The binder covers a patch of strands, with adjoining loops and helical residues, on a VOC family protein from Halobacteriales. This surface mixes hydrophobic side chains with charged ones.

Target: MEHTAEIGVSTISHCTLIVGDQEESLQFYTEKLGFEKIEDIPMGDDRWLTVAPSGEAQPRLILRSPDWFGGVDEQRYSGLIGHNPMLGLKVEDCRKAYDELTARGVNFSSEPEETSNGVEAVLEDNEQNQLLLFEEVTKK

Starting minibinder: SEEEIRAAIKRLAEELAEAWVAVRKTMKNEEKKEKYYGRVAELEARRAKLTAEELKYFYEQLIKALEEAAKIGFAFAYMAEYFARKLERMQ

Structure prediction before any mutation:
Amino acid sequence: MEHTAEIGVSTISHCTLIVGDQEESLQFYTEKLGFEKIEDIPMGDDRWLTVAPSGEAQPRLILRSPDWFGGVDEQRYSGLIGHNPMLGLKVEDCRKAYDELTARGVNFSSEPEETSNGVEAVLEDNEQNQLLLFEEVTKK
Amino acid sequence: SEEEIRAAIKRLAEELAEAWVAVRKTMKNEEKKEKYYGRVAELEARRAKLTAEELKYFYEQLIKALEEAAKIGFAFAYMAEYFARKLERMQ
């Protein structure tokens, strides 16, 4: 039997979030959002730091300091602190998550709203990156 | 001799990469993780004593070791790039 070679992309395994304070962001994503710390490898003055909703979840979020880049690239990427592209976070119950997150002191720039795709809200992380929180439409 | 110094620097780079691999493999075992954090600190202290010329060779060897380690962990490919950028800035 023959096999046809394919481009073997099966998932997006990692996504990078550029952060100004790796430890502060670690605390937000783990203590507020309930993510797990997956990897934490010290590299002198830097660290390889990843978090995810669970140990098997993908993508893993890389909490990366601009210092990693060095030189002129460090300045360029420092501009992403607080301005990272929006990530979408899927939840089973957006209004319940909103109630729990606000009780934990998480700021929302948009409260839960009904849309054609379900219930959506927008929260801000510890460095004011906006994250979409959404609940898909329940099928019958 | 120069050959002996280069061999020692190569071993240091390989040991540091191995220690980082050990940290990653033992993330869920607090006792072993702390042991390997300590090993990393010891090796980093030895690296800090290298001359500028020795440090360039160290980074060359470290990058090779990390590229090999990338076969078992995606993190090590990123770490290899990190040190490649450092080496470039040393011109």
């Amino acid at each position: 039997m023959e096999h046809t070679a394919e481009i073997g992309v099966s998932t997006i395994s990692h996504c990078t979030l550029i952060v100004g304070d790796q430890e502060e962001s670690l605390q937000f994503y783990t203590e507020k959002l309930g993510f797990e710390k997956i990897e934490d490898i010290p590299m002198g003055d830097d660290r390889w730091l990843t978090v995810a909703p669970s140990g098997e979840a993908q993508p893993r979020l890389i909490l990366r300091s601009p210092d990693w880049f060095g030189g002129v690239d460090e300045q360029r990427y420092s501009g992403l602190i607080g301005h990272n592209p929006m990530l979408g976070l899927k939840v089973e119950d957006c209004r319940k998550a909103y109630d729990e997150l606000t009780a934990r002191g998480v700021n929302f720039s948009s409260e839960p709203e009904e849309t054609s795709n379900g219930v959506e809200a927008v929260l801000e992380d510890n460095e004011q990156n906006q994250l979409l929180l959404f609940e898909e439409v329940t099928k019958k | 001799s120069e050959e002996e110094i280069r061999a020692a620097i190569k071993r240091l780079a390989e040991e540091l990469a191995e220690a980082w691999v050990a940290v990653r493999k033992t993330m869920k075992n607090e006792e072993k993780k702390e042991k390997y954090y300590g090993r990393v600190a010891e090796l980093e202290a030895r690296r800090a004593k290298l001359t500028a010329e020795e440090l360039k060779y160290f980074y060359e060897q470290l990058i090779k070791a990390l590229e090999e380690a990338a076969k078992i962990g995606f993190a090590f490919a990123y770490m290899a790039e990190y040190f490649a950028r450092k080496l470039e800035r040393m011109q």

All structures and outcomes here are computer predictions, untested by experiment. Edits always refer to the binder.

## Design 1

Problem: Are W20->Q, R24->H and Y37->R predicted to make the binder stickier?

Solution: Yes, likely stickier, and all three carry forward. In helix 1, Q20 retains tryptophan's contact with target I41 and hydrogen bond to the P42 backbone, but releases M43. H24 rests against target E39 and I41, giving up arginine's salt bridge to E39 but also its proximity to positive R60, a possible relief. In helix 2, R37 preserves a hydrogen bond to the target's D40 backbone. No edit earns the credit alone.

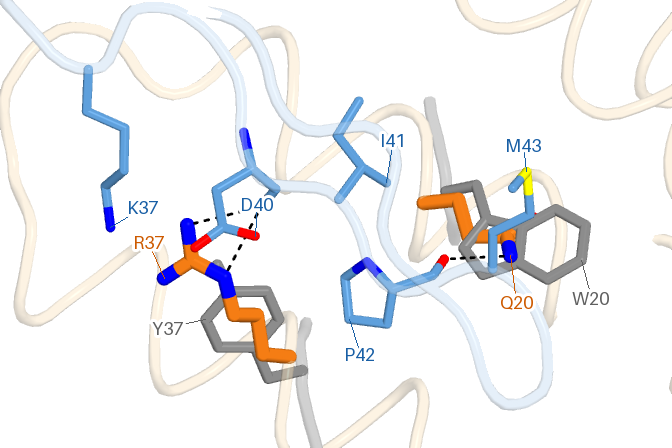
W20->Q and Y37->R near target D40, I41 and P42, with old side chains gray, new ones orange and target residues blue. Throughout, dashed lines are the polar contacts of just the one model drawn; the description keeps to bonds found in a majority of the models.

## Design 2

Problem: Should a variant with E30->R and F76->L bind better or worse than the running best?

Solution: Far worse, by prediction, with no reliable placement on the target. E30 in helix 2 only grazes target K37, which arginine might repel. F76 in helix 4 lies against target I41, which leucine might cover less well.

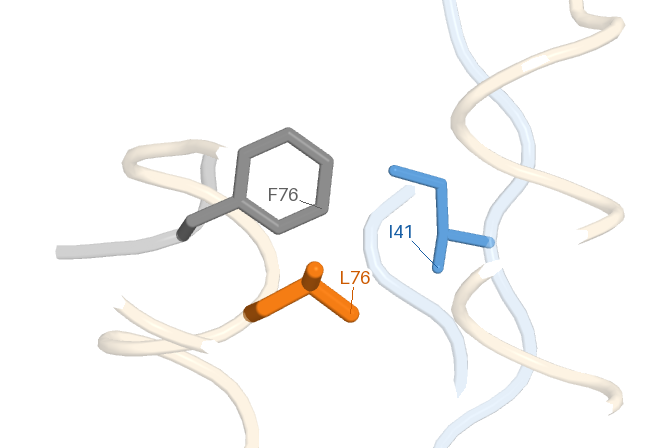
F76->L beside target I41.

## Design 3

Problem: True or false: K33->Y with E44->M would favor predicted binding.

Solution: True, and both carry forward. In helix 2, K33 has no lasting partner, whereas tyrosine hydrogen-bonds to target D40, including its backbone. E44 merely brushes target G44, whereas methionine settles against M43 and G44, plausibly suiting that nonpolar spot. Either edit could supply the gain.

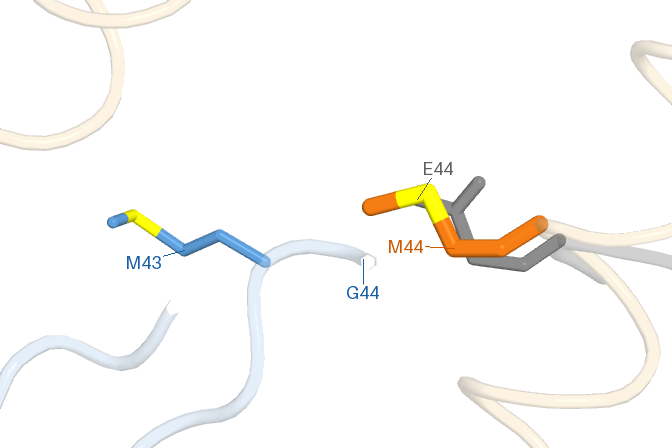
E44->M beside target M43 and G44.

## Design 4

Problem: Is K25->P likely to make the binder stickier?

Solution: No, likely far less sticky. Neither side chain steadily touches the target, but proline probably distorts helix 1: neighboring V23 and H24 lose hold of target P42 and I41, respectively.

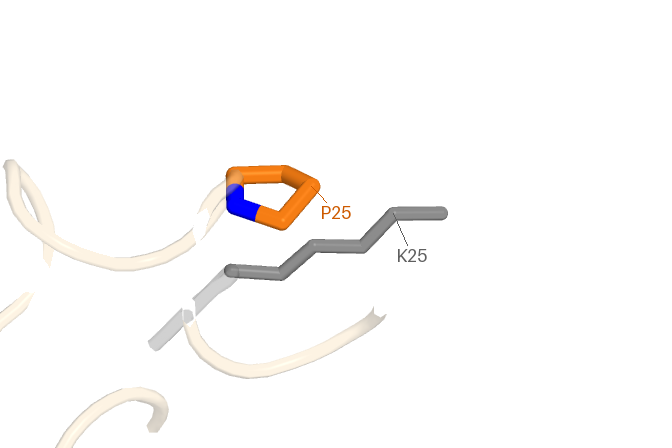
K25->P, with no target residue near enough to show.

## Design 5

Problem: Would you expect better or worse binding from R37->E, A75->D and F83->I?

Solution: Predicted binding drops sharply, and the binder's placement becomes uncertain. R37 by now only skims target P42, while A75 and F83 in helix 4 meet target W48 and M43. Burying aspartate against tryptophan could be costly, though the edits are not separated.

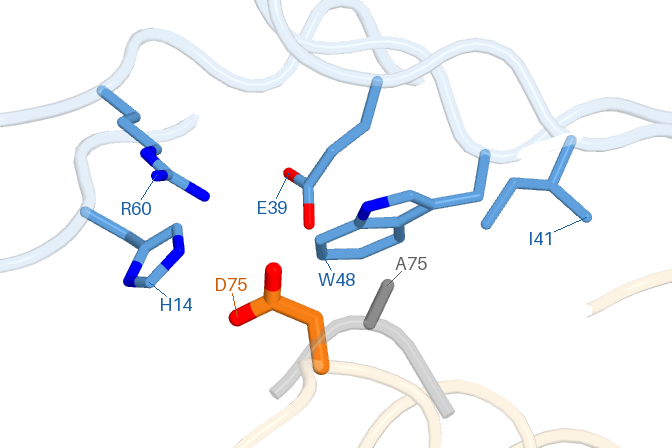
A75->D, overlaid on the earlier pose, near target E39, I41 and W48.

## Design 6

Problem: True or false: V23->F with R89->H would favor predicted binding.

Solution: False; they strongly disfavor it, leaving no dependable model of the complex. V23 in helix 1 touches target P42, where phenylalanine may be too bulky. R89 in helix 4 hydrogen-bonds to the target's F69 backbone, perhaps beyond histidine's reach.

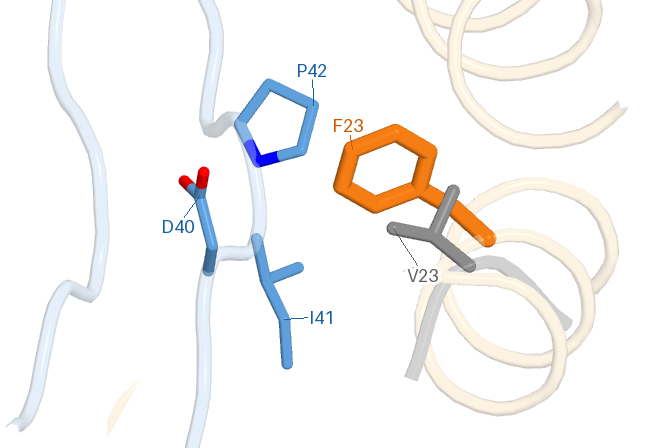
V23->F near target D40, I41 and P42.

## Design 7

Problem: Are V40->T and E81->F likely to make the binder stickier?

Solution: No, likely less sticky. In helix 2, the more polar threonine loosens valine's contact with target P42. In helix 4, E81 touches target W68, but phenylalanine finds no steady partner. Binder R85 also leaves W68.

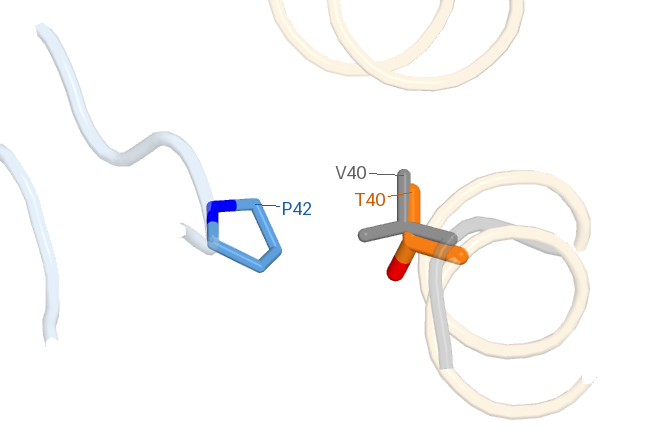
V40->T beside target P42.

## Design 8

Problem: Is a Y78->E variant worth ordering over the running best?

Solution: Yes; predicted binding improves, and the edit carries forward. Y78 in helix 4 leans on target W48 and R64. Glutamate keeps the W48 contact and forms a salt bridge with R64, so charge pairing probably explains the gain.

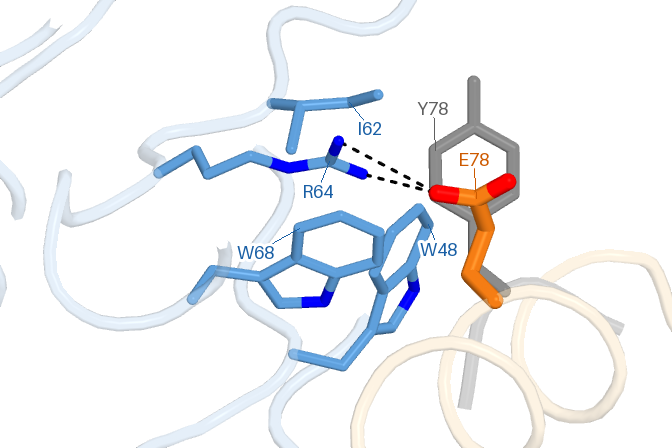
Y78->E near target W48 and R64.

## Design 9

Problem: True or false: Y82->A with R89->K would favor predicted binding.

Solution: False; they greatly disfavor it. Y82 in helix 4 spans target M43, D46 and W68, while alanine reaches only W68. Lysine loses arginine's hydrogen bond to the target's F69 backbone and most of its contact with G70. Both losses may matter.

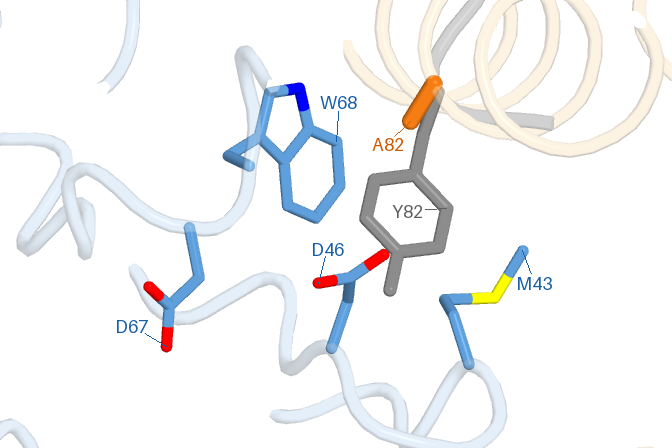
Y82->A near target M43, D46 and W68.

## Design 10

Problem: Are Q20->M and Y82->K likely to make the binder stickier?

Solution: No, likely about the same, so neither is kept. Methionine trades the hydrogen bond to the target's P42 backbone for contact with M43. Lysine's long chain still reaches target M43, D46 and W68. Opposing effects could be canceling.

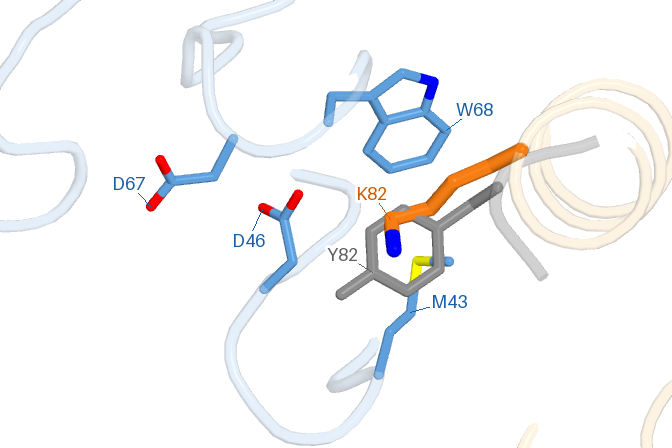
Y82->K near target M43, D46 and W68.

## Design 11

Problem: Should a Y82->F variant bind better or worse?

Solution: Neither; the prediction is about level, and tyrosine stays. Phenylalanine touches the same target residues, M43, D46 and W68, suggesting that the hydroxyl adds little.

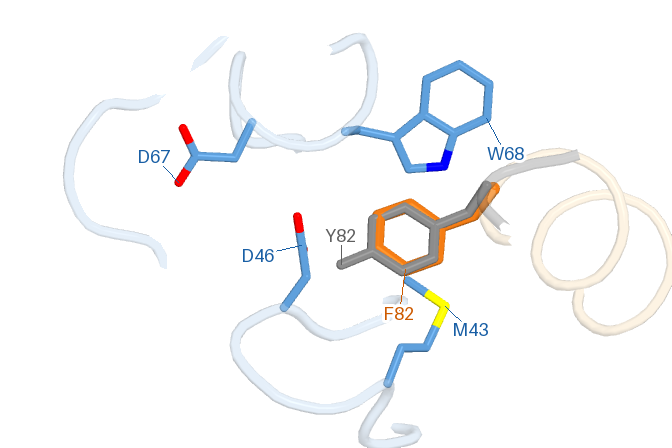
Y82->F near target M43, D46 and W68.

## Design 12

Problem: True or false: Y82->L would favor predicted binding.

Solution: False; it disfavors binding. Leucine keeps tyrosine's partners, but binder M44 loses target M43, and R85 loses its salt bridge to target D73. A shorter, branched side chain may fill this space less well, though the contacts leave the cause unclear.

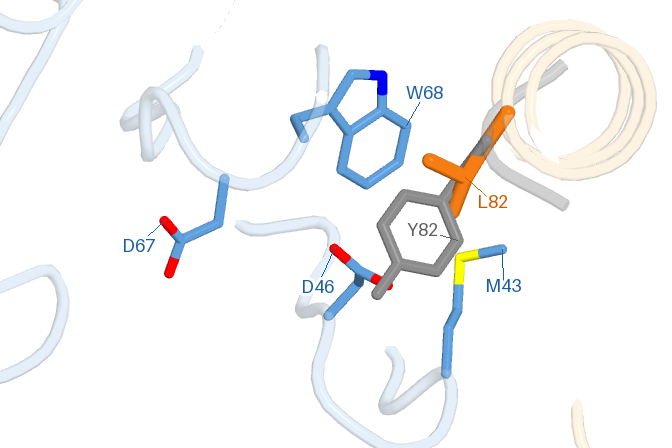
Y82->L near target M43, D46 and W68.

## Design 13

Problem: Are M44->H and A75->Y likely to make the binder stickier?

Solution: No, likely much less sticky. Histidine hydrogen-bonds to the target's G44 backbone but gives up M43. Tyrosine adds target I41 to alanine's W48 contact, while binder Q20, V23 and H24 each lose a partner. The large ring may be crowding helix 1 aside.

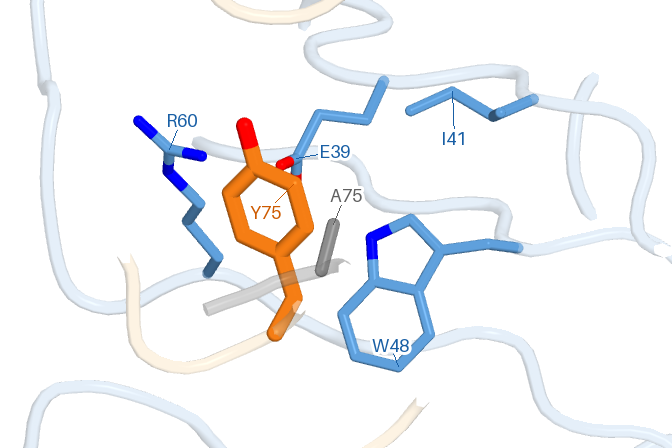
A75->Y near target E39, I41 and W48.

## Design 14

Problem: Would you expect better or worse binding from Q20->I and R85->A?

Solution: Far worse, in the model. Isoleucine loses glutamine's hydrogen bond to the target's P42 backbone and scarcely meets I41. In helix 4, alanine forfeits arginine's contact with target F69 and salt bridge to D73. Design 10 loses both polar links without a decline, so poorer packing may contribute.

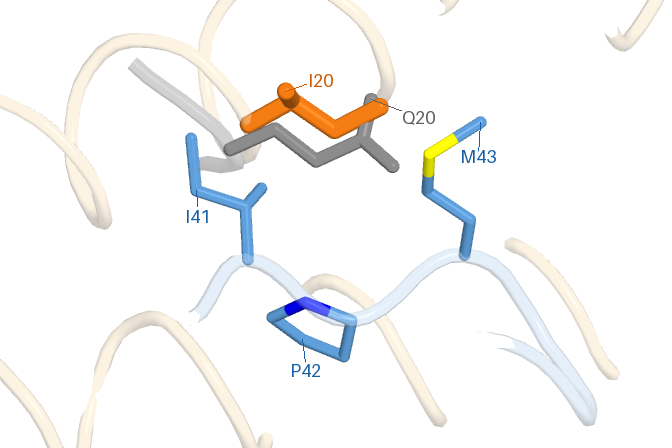
Q20->I near target I41, P42 and M43.

## Design 15

Problem: True or false: Y82->E with R89->L would favor predicted binding.

Solution: False; they heavily disfavor it, and no trustworthy binding arrangement emerges. Glutamate could repel target D46, which tyrosine touches, and leucine's side chain cannot replace arginine's hydrogen bond to the F69 backbone.

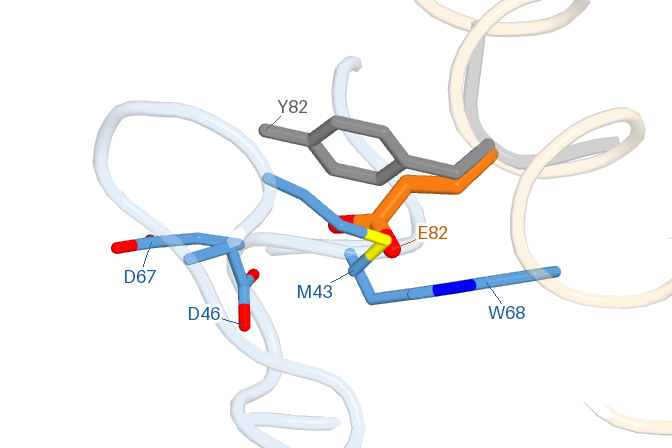
Y82->E, overlaid on the earlier pose, near target M43, D46 and W68.

## Design 16

Problem: Are V40->I, E81->H and F83->M likely to make the binder stickier?

Solution: No, likely less sticky. Isoleucine and methionine maintain contact with target P42 and M43, respectively, and neither residue at position 81 engages the target steadily. Elsewhere, binder V23 loses target P42 and R85 loses its D73 salt bridge, but the contacts do not identify the responsible edit.

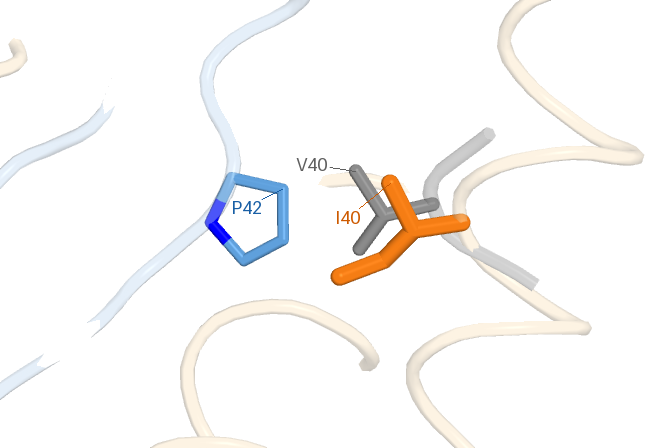
V40->I beside target P42.

## What the predictions favor

Design 8 is the overall best, with a confidently modelled interface and far better predicted binding than the start. It carries W20->Q, R24->H, K33->Y, Y37->R, E44->M and Y78->E.

Final binder: SEEEIRAAIKRLAEELAEAQVAVHKTMKNEEKYEKYRGRVAELMARRAKLTAEELKYFYEQLIKALEEAAKIGFAFAEMAEYFARKLERMQ

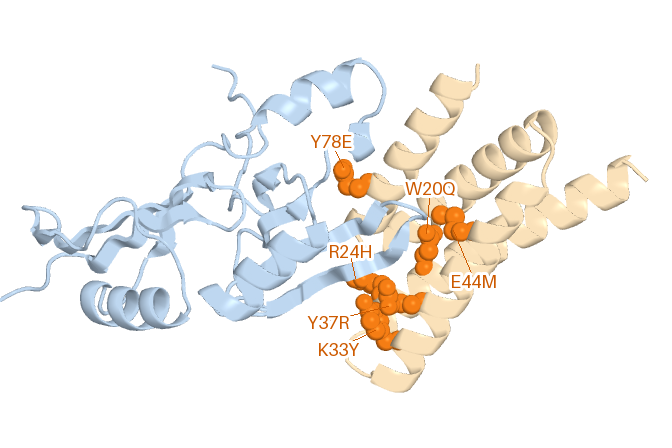
The final complex, with the target pale blue, the binder pale orange and changed side chains as orange spheres.

The predictions favor nonpolar cover over target I41, P42 and M43, supplied by binder V23, V40, M44, F76, M79 and F83. Along that strand, binder Q20 and Y33 provide hydrogen bonds to the exposed backbone.

Near target W48, they favor a small residue at binder position 75 and glutamate at 78 to pair with target R64. Position 82 suits an aromatic ring against target M43, D46 and W68, although lysine is tolerated alongside Q20->M. Binder arginines 85 and 89 reach target D73 and the F69 backbone and seem worth keeping, though neither is changed alone.

The predictions argue against proline at binder position 25 and leucine at 82. Less certainly, because these edits come with others, they discourage bulk at 23 or 75, acid at 75 or 82, and alanine at 82.